The surface that the binder covered on this PIN domain-containing protein, from the Bacteroidota/Chlorobiota group, was mostly helical, with adjoining loops and a little strand. The binder was a 117-residue nanobody, numbered here sequentially along its chain. All structures and binding effects described below were predicted, and none was measured.

Target: MPEVYLDTDVAFDIISKRSPYFETSVKLIDLFLKNKIELLFGECSLGNLFYLTFEIYKLEDSTKLLEDFTASCKIISGGKTALREALRSEFHDKEDALQYYTALNYGADYFITRNVKDYKKATENLQVLTPMEFLNSF

Starting nanobody: QVQLVESGGGLVQAGGSLRLSCAASGITISRLSMAWYRQDPGKQRALVARIDTEGDTIYDDSVKGRFTISRDNAKNTVHLQMNSLKPEDTAVYYCNADLRLGYVEYWGQGTQVTVSS

Modelled complex:
Amino acid sequence: MPEVYLDTDVAFDIISKRSPYFETSVKLIDLFLKNKIELLFGECSLGNLFYLTFEIYKLEDSTKLLEDFTASCKIISGGKTALREALRSEFHDKEDALQYYTALNYGADYFITRNVKDYKKATENLQVLTPMEFLNSF
Amino acid sequence: QVQLVESGGGLVQAGGSLRLSCAASGITISRLSMAWYRQDPGKQRALVARIDTEGDTIYDDSVKGRFTISRDNAKNTVHLQMNSLKPEDTAVYYCNADLRLGYVEYWGQGTQVTVSS
């Protein structure tokens, strides 16, 4: 079963159901519910997700939304190894790098982001796709 | 297509027992919160029992100690064991499946439970 890493923006799209990403989020959740994929999210990005949910957008029922999301995901950690790889990488955005190396070292099958161009420097065996590109592969 | 199919309803004497079953197809229930609701004529559906993905349960006060919800993820089924039935337990019972992120909610067609005095 494919293990699919969701970057922070995609995770927040799912939680917030925000436009124009709602239809894509519905399809990803449908695959998860049909046991076609596993969802991964990095512990390294929980702080950002909390900040977006509780402080920036102040979503209604934020605690319940985050409980439900994290129950649907496998929360993975990269530790010092992923941190060092991210800091030493050629990525412009080191936070993006941290997520990427966390997913890579865990052994994720796919890395899902809206901004695939940010990952042009990725030379490893982890496919980086937009949500739509990933969904079209089924 | 996703389907939830209830069975096990019927007519029973007060003090008796029934076991309701809900078989799911087209979806794996292991990732869903499962519940039984009841509906009285002219009223909205009311929660009877819920079991989450981790096995934690919630019961309406009127059924505590008499009803037991359980799930069998391997068989993709949910059950409601109904003991010490009372005439006021008479209703249509519905199986419900919910992700709780607000994306997806499924309902069965319902099964009638009738408890005679």

The first mutant changed R to Y at position 31, in CDR1, and the predicted binding verdict was strongly unfavorable. The arginine had formed a salt bridge with target E38 and hydrogen bonds to N35 and the backbone of F32 and I37. Tyrosine lacks the charge and the multiple donors for that network, and the mutant could not be placed reliably.

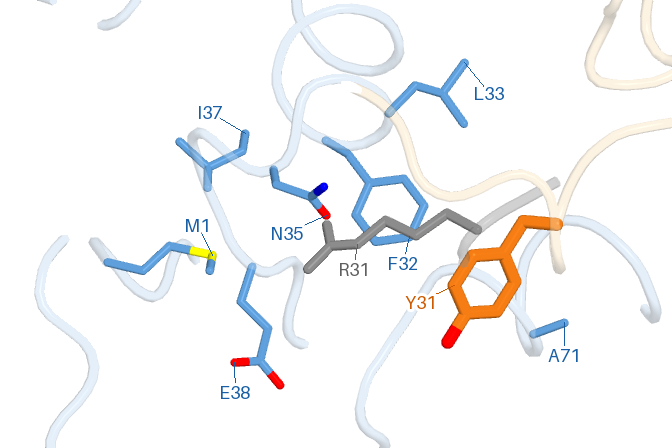
R to Y at position 31 near target F32, N35, I37 and E38, with the old side chain gray, the new one orange and target residues blue. In every panel, a dashed line is a polar contact in that particular model; only those that persist from model to model count as bonds in the text.

With R to M at position 31, predicted binding deteriorated sharply, again without a dependable pose. Methionine is long and flexible like arginine, so the loss suggested that the charged, hydrogen-bonding tip mattered more than reach alone.

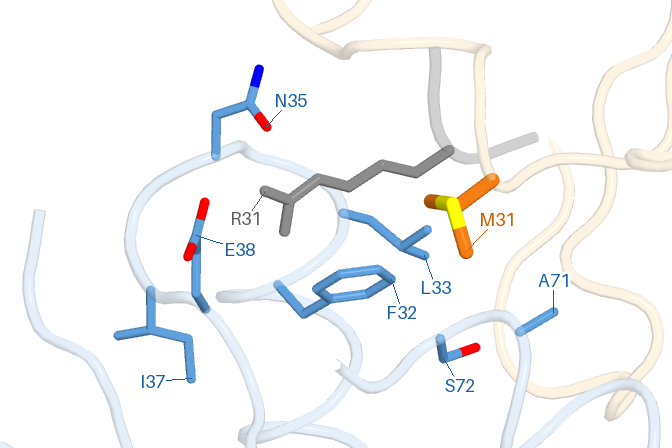
R to M at position 31 beside target F32, N35, I37 and E38.

In terms of predicted binding, Y to F at position 103, in CDR3, was a step backward from the working design. The tyrosine had lain against target I14, K17, F22, S25, V26 and I29 and hydrogen-bonded to the I14 backbone. Losing its hydroxyl may have cost this pose an anchor, though the mutant's placement was uncertain.

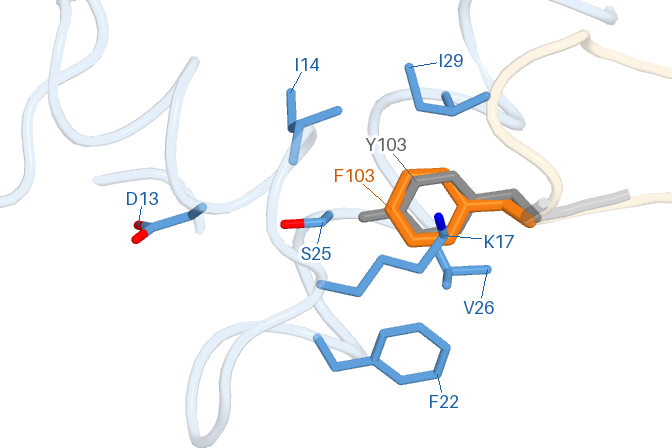
Y to F at position 103 among target I14, K17, F22, V26 and I29.

For I to L at position 27, in CDR1, the computed verdict was unfavorable. The isoleucine had no persistent contact with the target and the mutant had no reliable pose, so contacts did not explain the loss.

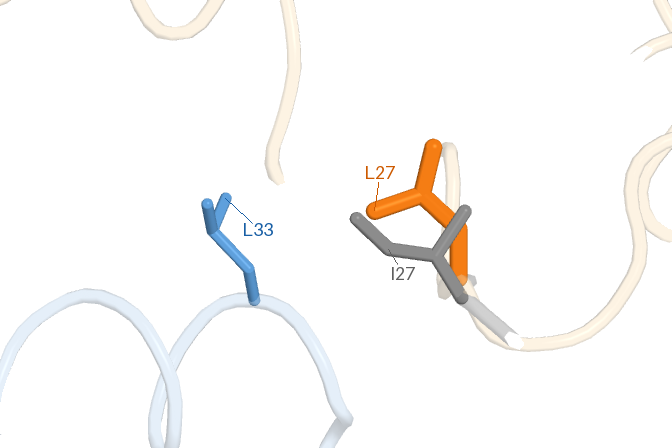
I to L at position 27 near target L33.

The next mutant paired R to D at position 31 with L to Y at position 101, in CDR3, and predicted binding fell steeply. Aspartate would put a negative charge near target E38, while tyrosine would add bulk where the leucine had met target D68 and F69. No trustworthy pose emerged, and the two effects could not be separated.

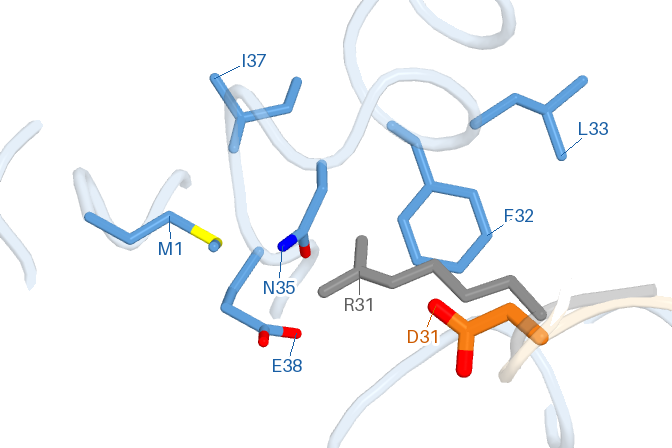
R to D at position 31, laid onto the earlier design's pose, near target N35, I37 and E38.

Changing G to D at position 102, in CDR3, was a predicted setback. The glycine had only grazed target K17. Aspartate might have paired with that lysine, but no convincing pose appeared; perhaps the loop needed glycine's flexibility.

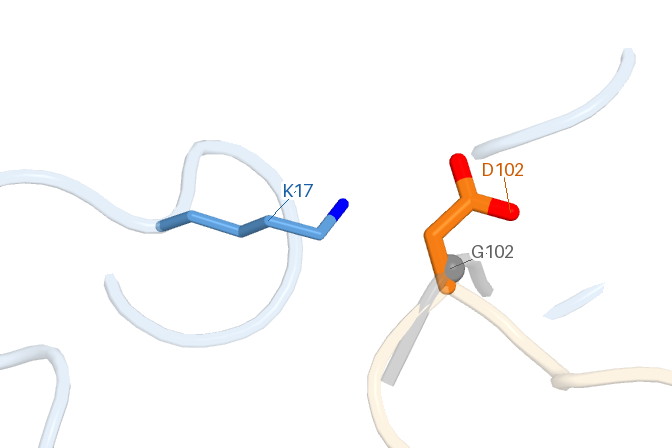
G to D at position 102 near target K17.

Looking at L to R at position 101, the predicted verdict was heavily unfavorable. The leucine had rested on target D68 and F69, its backbone hydrogen-bonded to K17. Although arginine could in principle pair with D68, the mutant's placement was unresolved, hinting that this site preferred a nonpolar side chain.

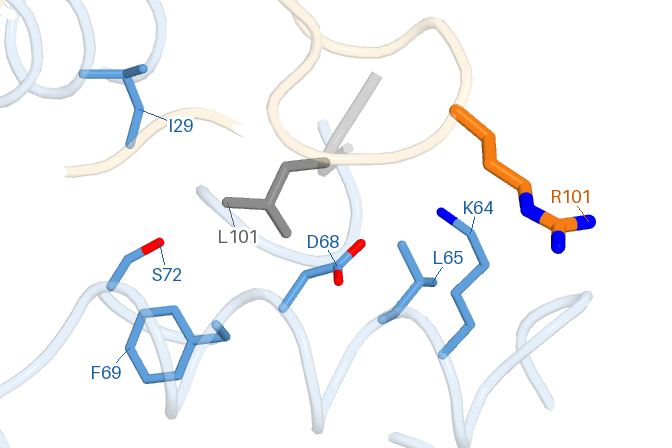
L to R at position 101, laid onto the earlier design's pose, near target L65, D68 and F69.

With L to I at position 32, in CDR1, predicted binding improved greatly. Both side chains contacted target L33, but binder T28 gained a backbone-to-backbone hydrogen bond with L33, and binder L101 reached target L65. Binder V104 lost its contact with L33. Branching closer to the backbone may have seated CDR1 better, and this mutant became the working design.

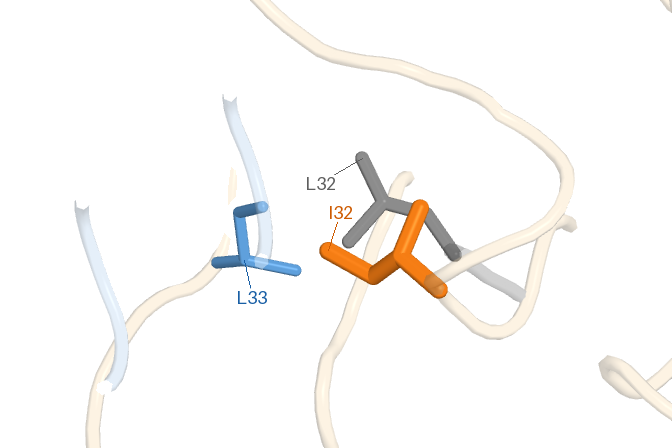
L to I at position 32 beside target L33.

In predicted binding, L to F at position 99, in CDR3, was neither a gain nor a loss. The leucine had touched target I29, and the ring extended to F32, L33 and S72 as well. The wider contact brought no evident benefit, so leucine stayed.

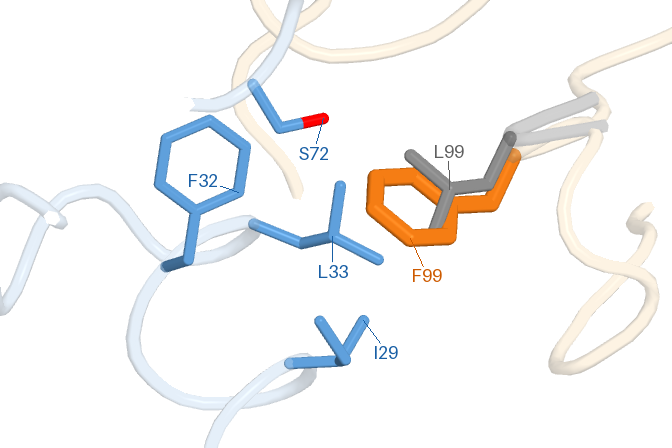
L to F at position 99 among target I29, F32, L33 and S72.

For L to I at position 101, the computed binding verdict was favorable. Isoleucine gave up the backbone hydrogen bond to target K17, but kept L65, D68 and F69 and added I14 and I29, apparently fitting this largely hydrophobic patch better. Binder L99 moved from target I29 to L33 and D68, and binder R100 gained a salt bridge with target D61. The edit was carried forward.

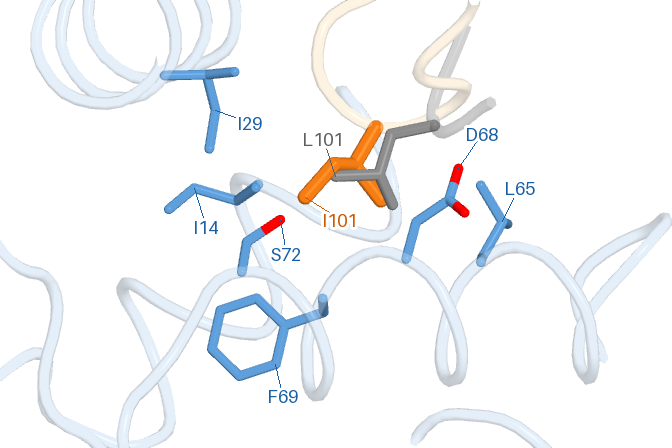
L to I at position 101 among target I14, I29, L65, D68 and F69.

Combining I to N at position 27 with Y to D at position 103 weakened predicted binding severely. Position 27 stayed marginal to the interface, while aspartate only brushed target K17, on which the tyrosine had rested. Binder S30 gained a hydrogen bond to target N35, but binder T28 lost its bond to target L33. Either edit could have been responsible.

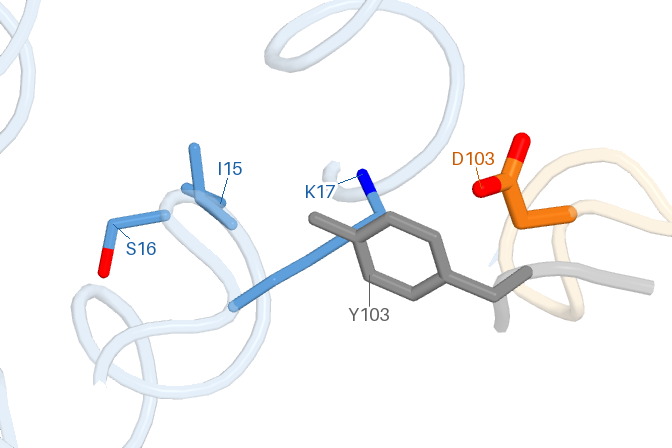
Y to D at position 103 near target I15, S16 and K17.

Together, T to I at position 53, in CDR2, and D to N at position 98, in CDR3, were a predicted improvement over the working design. Isoleucine settled against target A71, which threonine had only skimmed, and binder E54 joined it there. Position 98 lost its faint contact with target K64, and binder R100 left target L65. The added nonpolar contact was a plausible cause, but neither edit was tested alone. Both were kept.

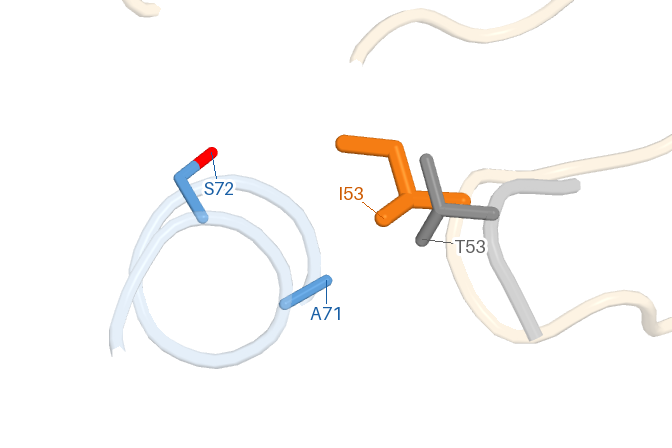
T to I at position 53 near target A71 and S72.

Looking at I to E at position 101, the modelled binding verdict was strongly unfavorable. Glutamate left the patch formed by target I14, I29 and F69 and lay against K64 and L65, close to the acidic D61 and D68. Lost hydrophobic burial and charge repulsion probably both contributed.

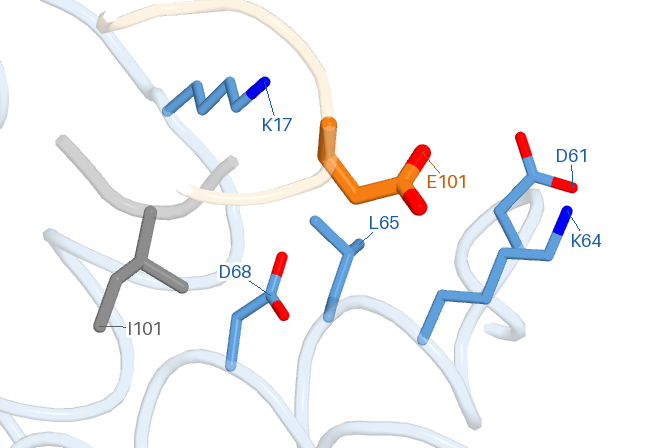
I to E at position 101, with the old binder laid onto the new pose, near target D61, K64, L65 and D68.

With I to H at position 101, predicted binding also dropped sharply. Histidine retained target I29, D68 and F69 and hydrogen-bonded to S72 and the F69 backbone, but lost I14. The new polar bonds apparently could not make up for isoleucine's aliphatic fit.

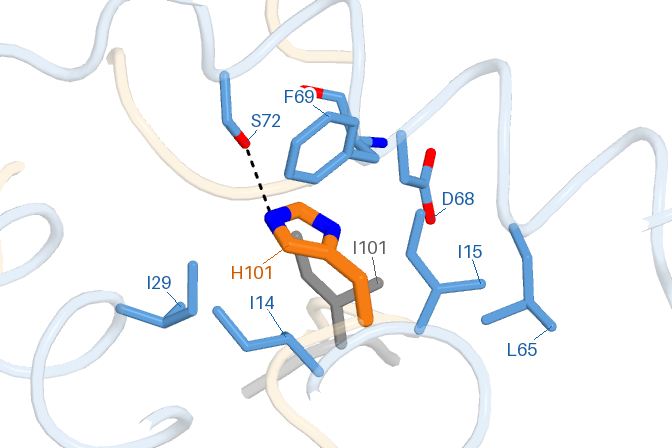
I to H at position 101 among target I14, I29, F69 and S72.

The pairing of I to V at position 27 with I to E at position 101 was a large step backward in predicted binding. Position 27 had only grazed target L33, and the mutant had no credible pose. Glutamate at 101 had already been very costly alone, so it could account for the loss.

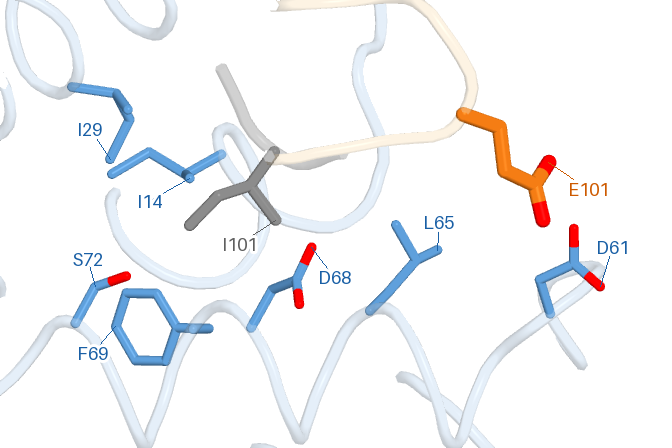
I to E at position 101, laid onto the earlier design's pose, near target I14, I29, D68 and F69.

For I to T at position 32 together with R to L at position 100, in CDR3, the predicted verdict was unfavorable. Threonine still touched target L33. The arginine had sat near the like-charged target K64, whereas leucine lay against I29, L65, D68 and F69. Binder I101 lost target I14 and I29, so leucine may have displaced it, though the threonine could also have contributed.

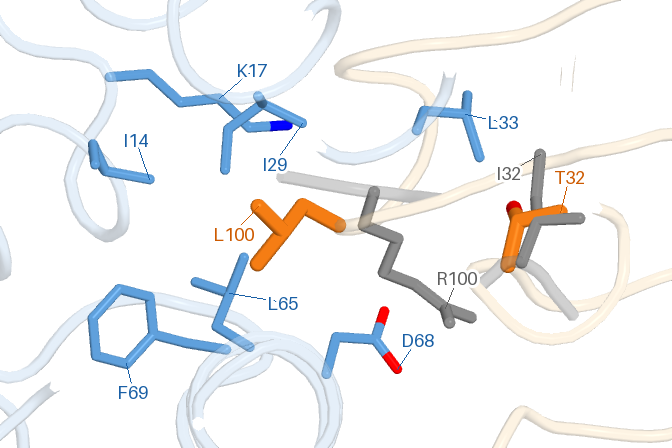
R to L at position 100 and I to T at position 32, with target I14, I29, L33, L65, D68 and F69.

With R to V at position 31 and I to F at position 53, predicted binding deteriorated greatly, and no reliable placement was found. Valine could not reproduce arginine's bonds around target N35 and E38, in keeping with the earlier losses at 31. The effect of a larger ring beside target A71 remained unknown.

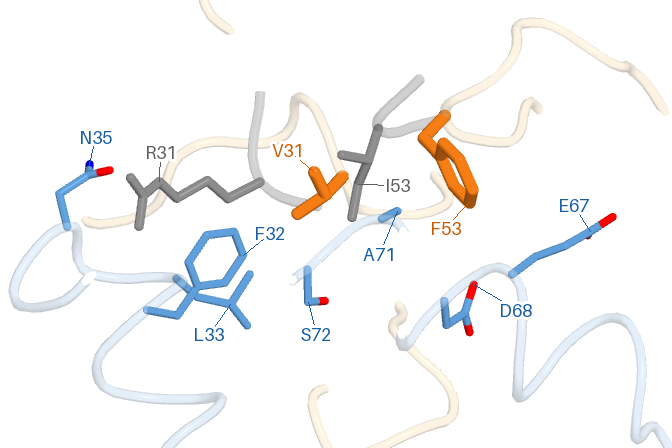
R to V at position 31 and I to F at position 53, with target F32, N35, A71 and S72.

The best design carried L to I at position 32, T to I at position 53, D to N at position 98 and L to I at position 101. Its predicted binding was far better than that of the starting nanobody, and its interface was modelled with confidence.

Final nanobody: QVQLVESGGGLVQAGGSLRLSCAASGITISRISMAWYRQDPGKQRALVARIDIEGDTIYDDSVKGRFTISRDNAKNTVHLQMNSLKPEDTAVYYCNANLRIGYVEYWGQGTQVTVSS

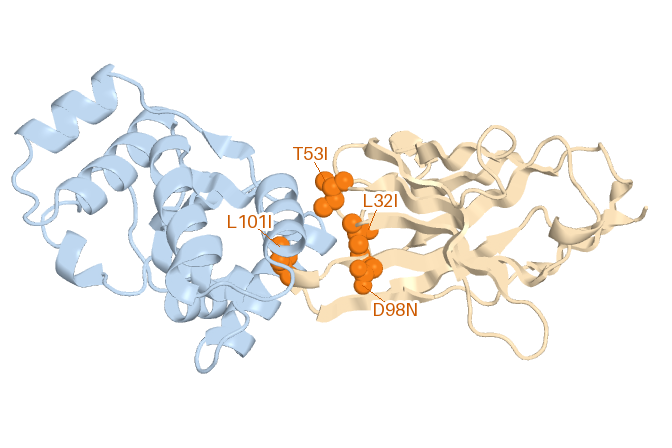
The whole final complex, with the target pale blue, the binder pale orange and side chains that differ from the start as orange spheres.

Overall, the predictions favored a charged anchor alongside closely fitted aliphatic side chains. The anchor was binder R31, bonded to target E38, N35 and the backbone of F32 and I37; every mutant that replaced it fared much worse. Isoleucine was preferred at binder position 32, against target L33 and accompanied by the backbone bond from binder T28, and at position 101, against target I14, I29, D68 and F69. Binder I53 on target A71 was favored together with N98. Tyrosine remained the best residue tried at binder position 103, ending against target K17 and F22 without its original hydrogen bond to I14, while position 99 accepted leucine or phenylalanine.

The predictions argued against charged or polar side chains at binder position 101 and aspartate at 102, and gave no support to replacing binder I27 or R100. Extra contacts or hydrogen bonds did not by themselves improve predicted binding, particularly when they came at the expense of the hydrophobic fit around target I14 and I29.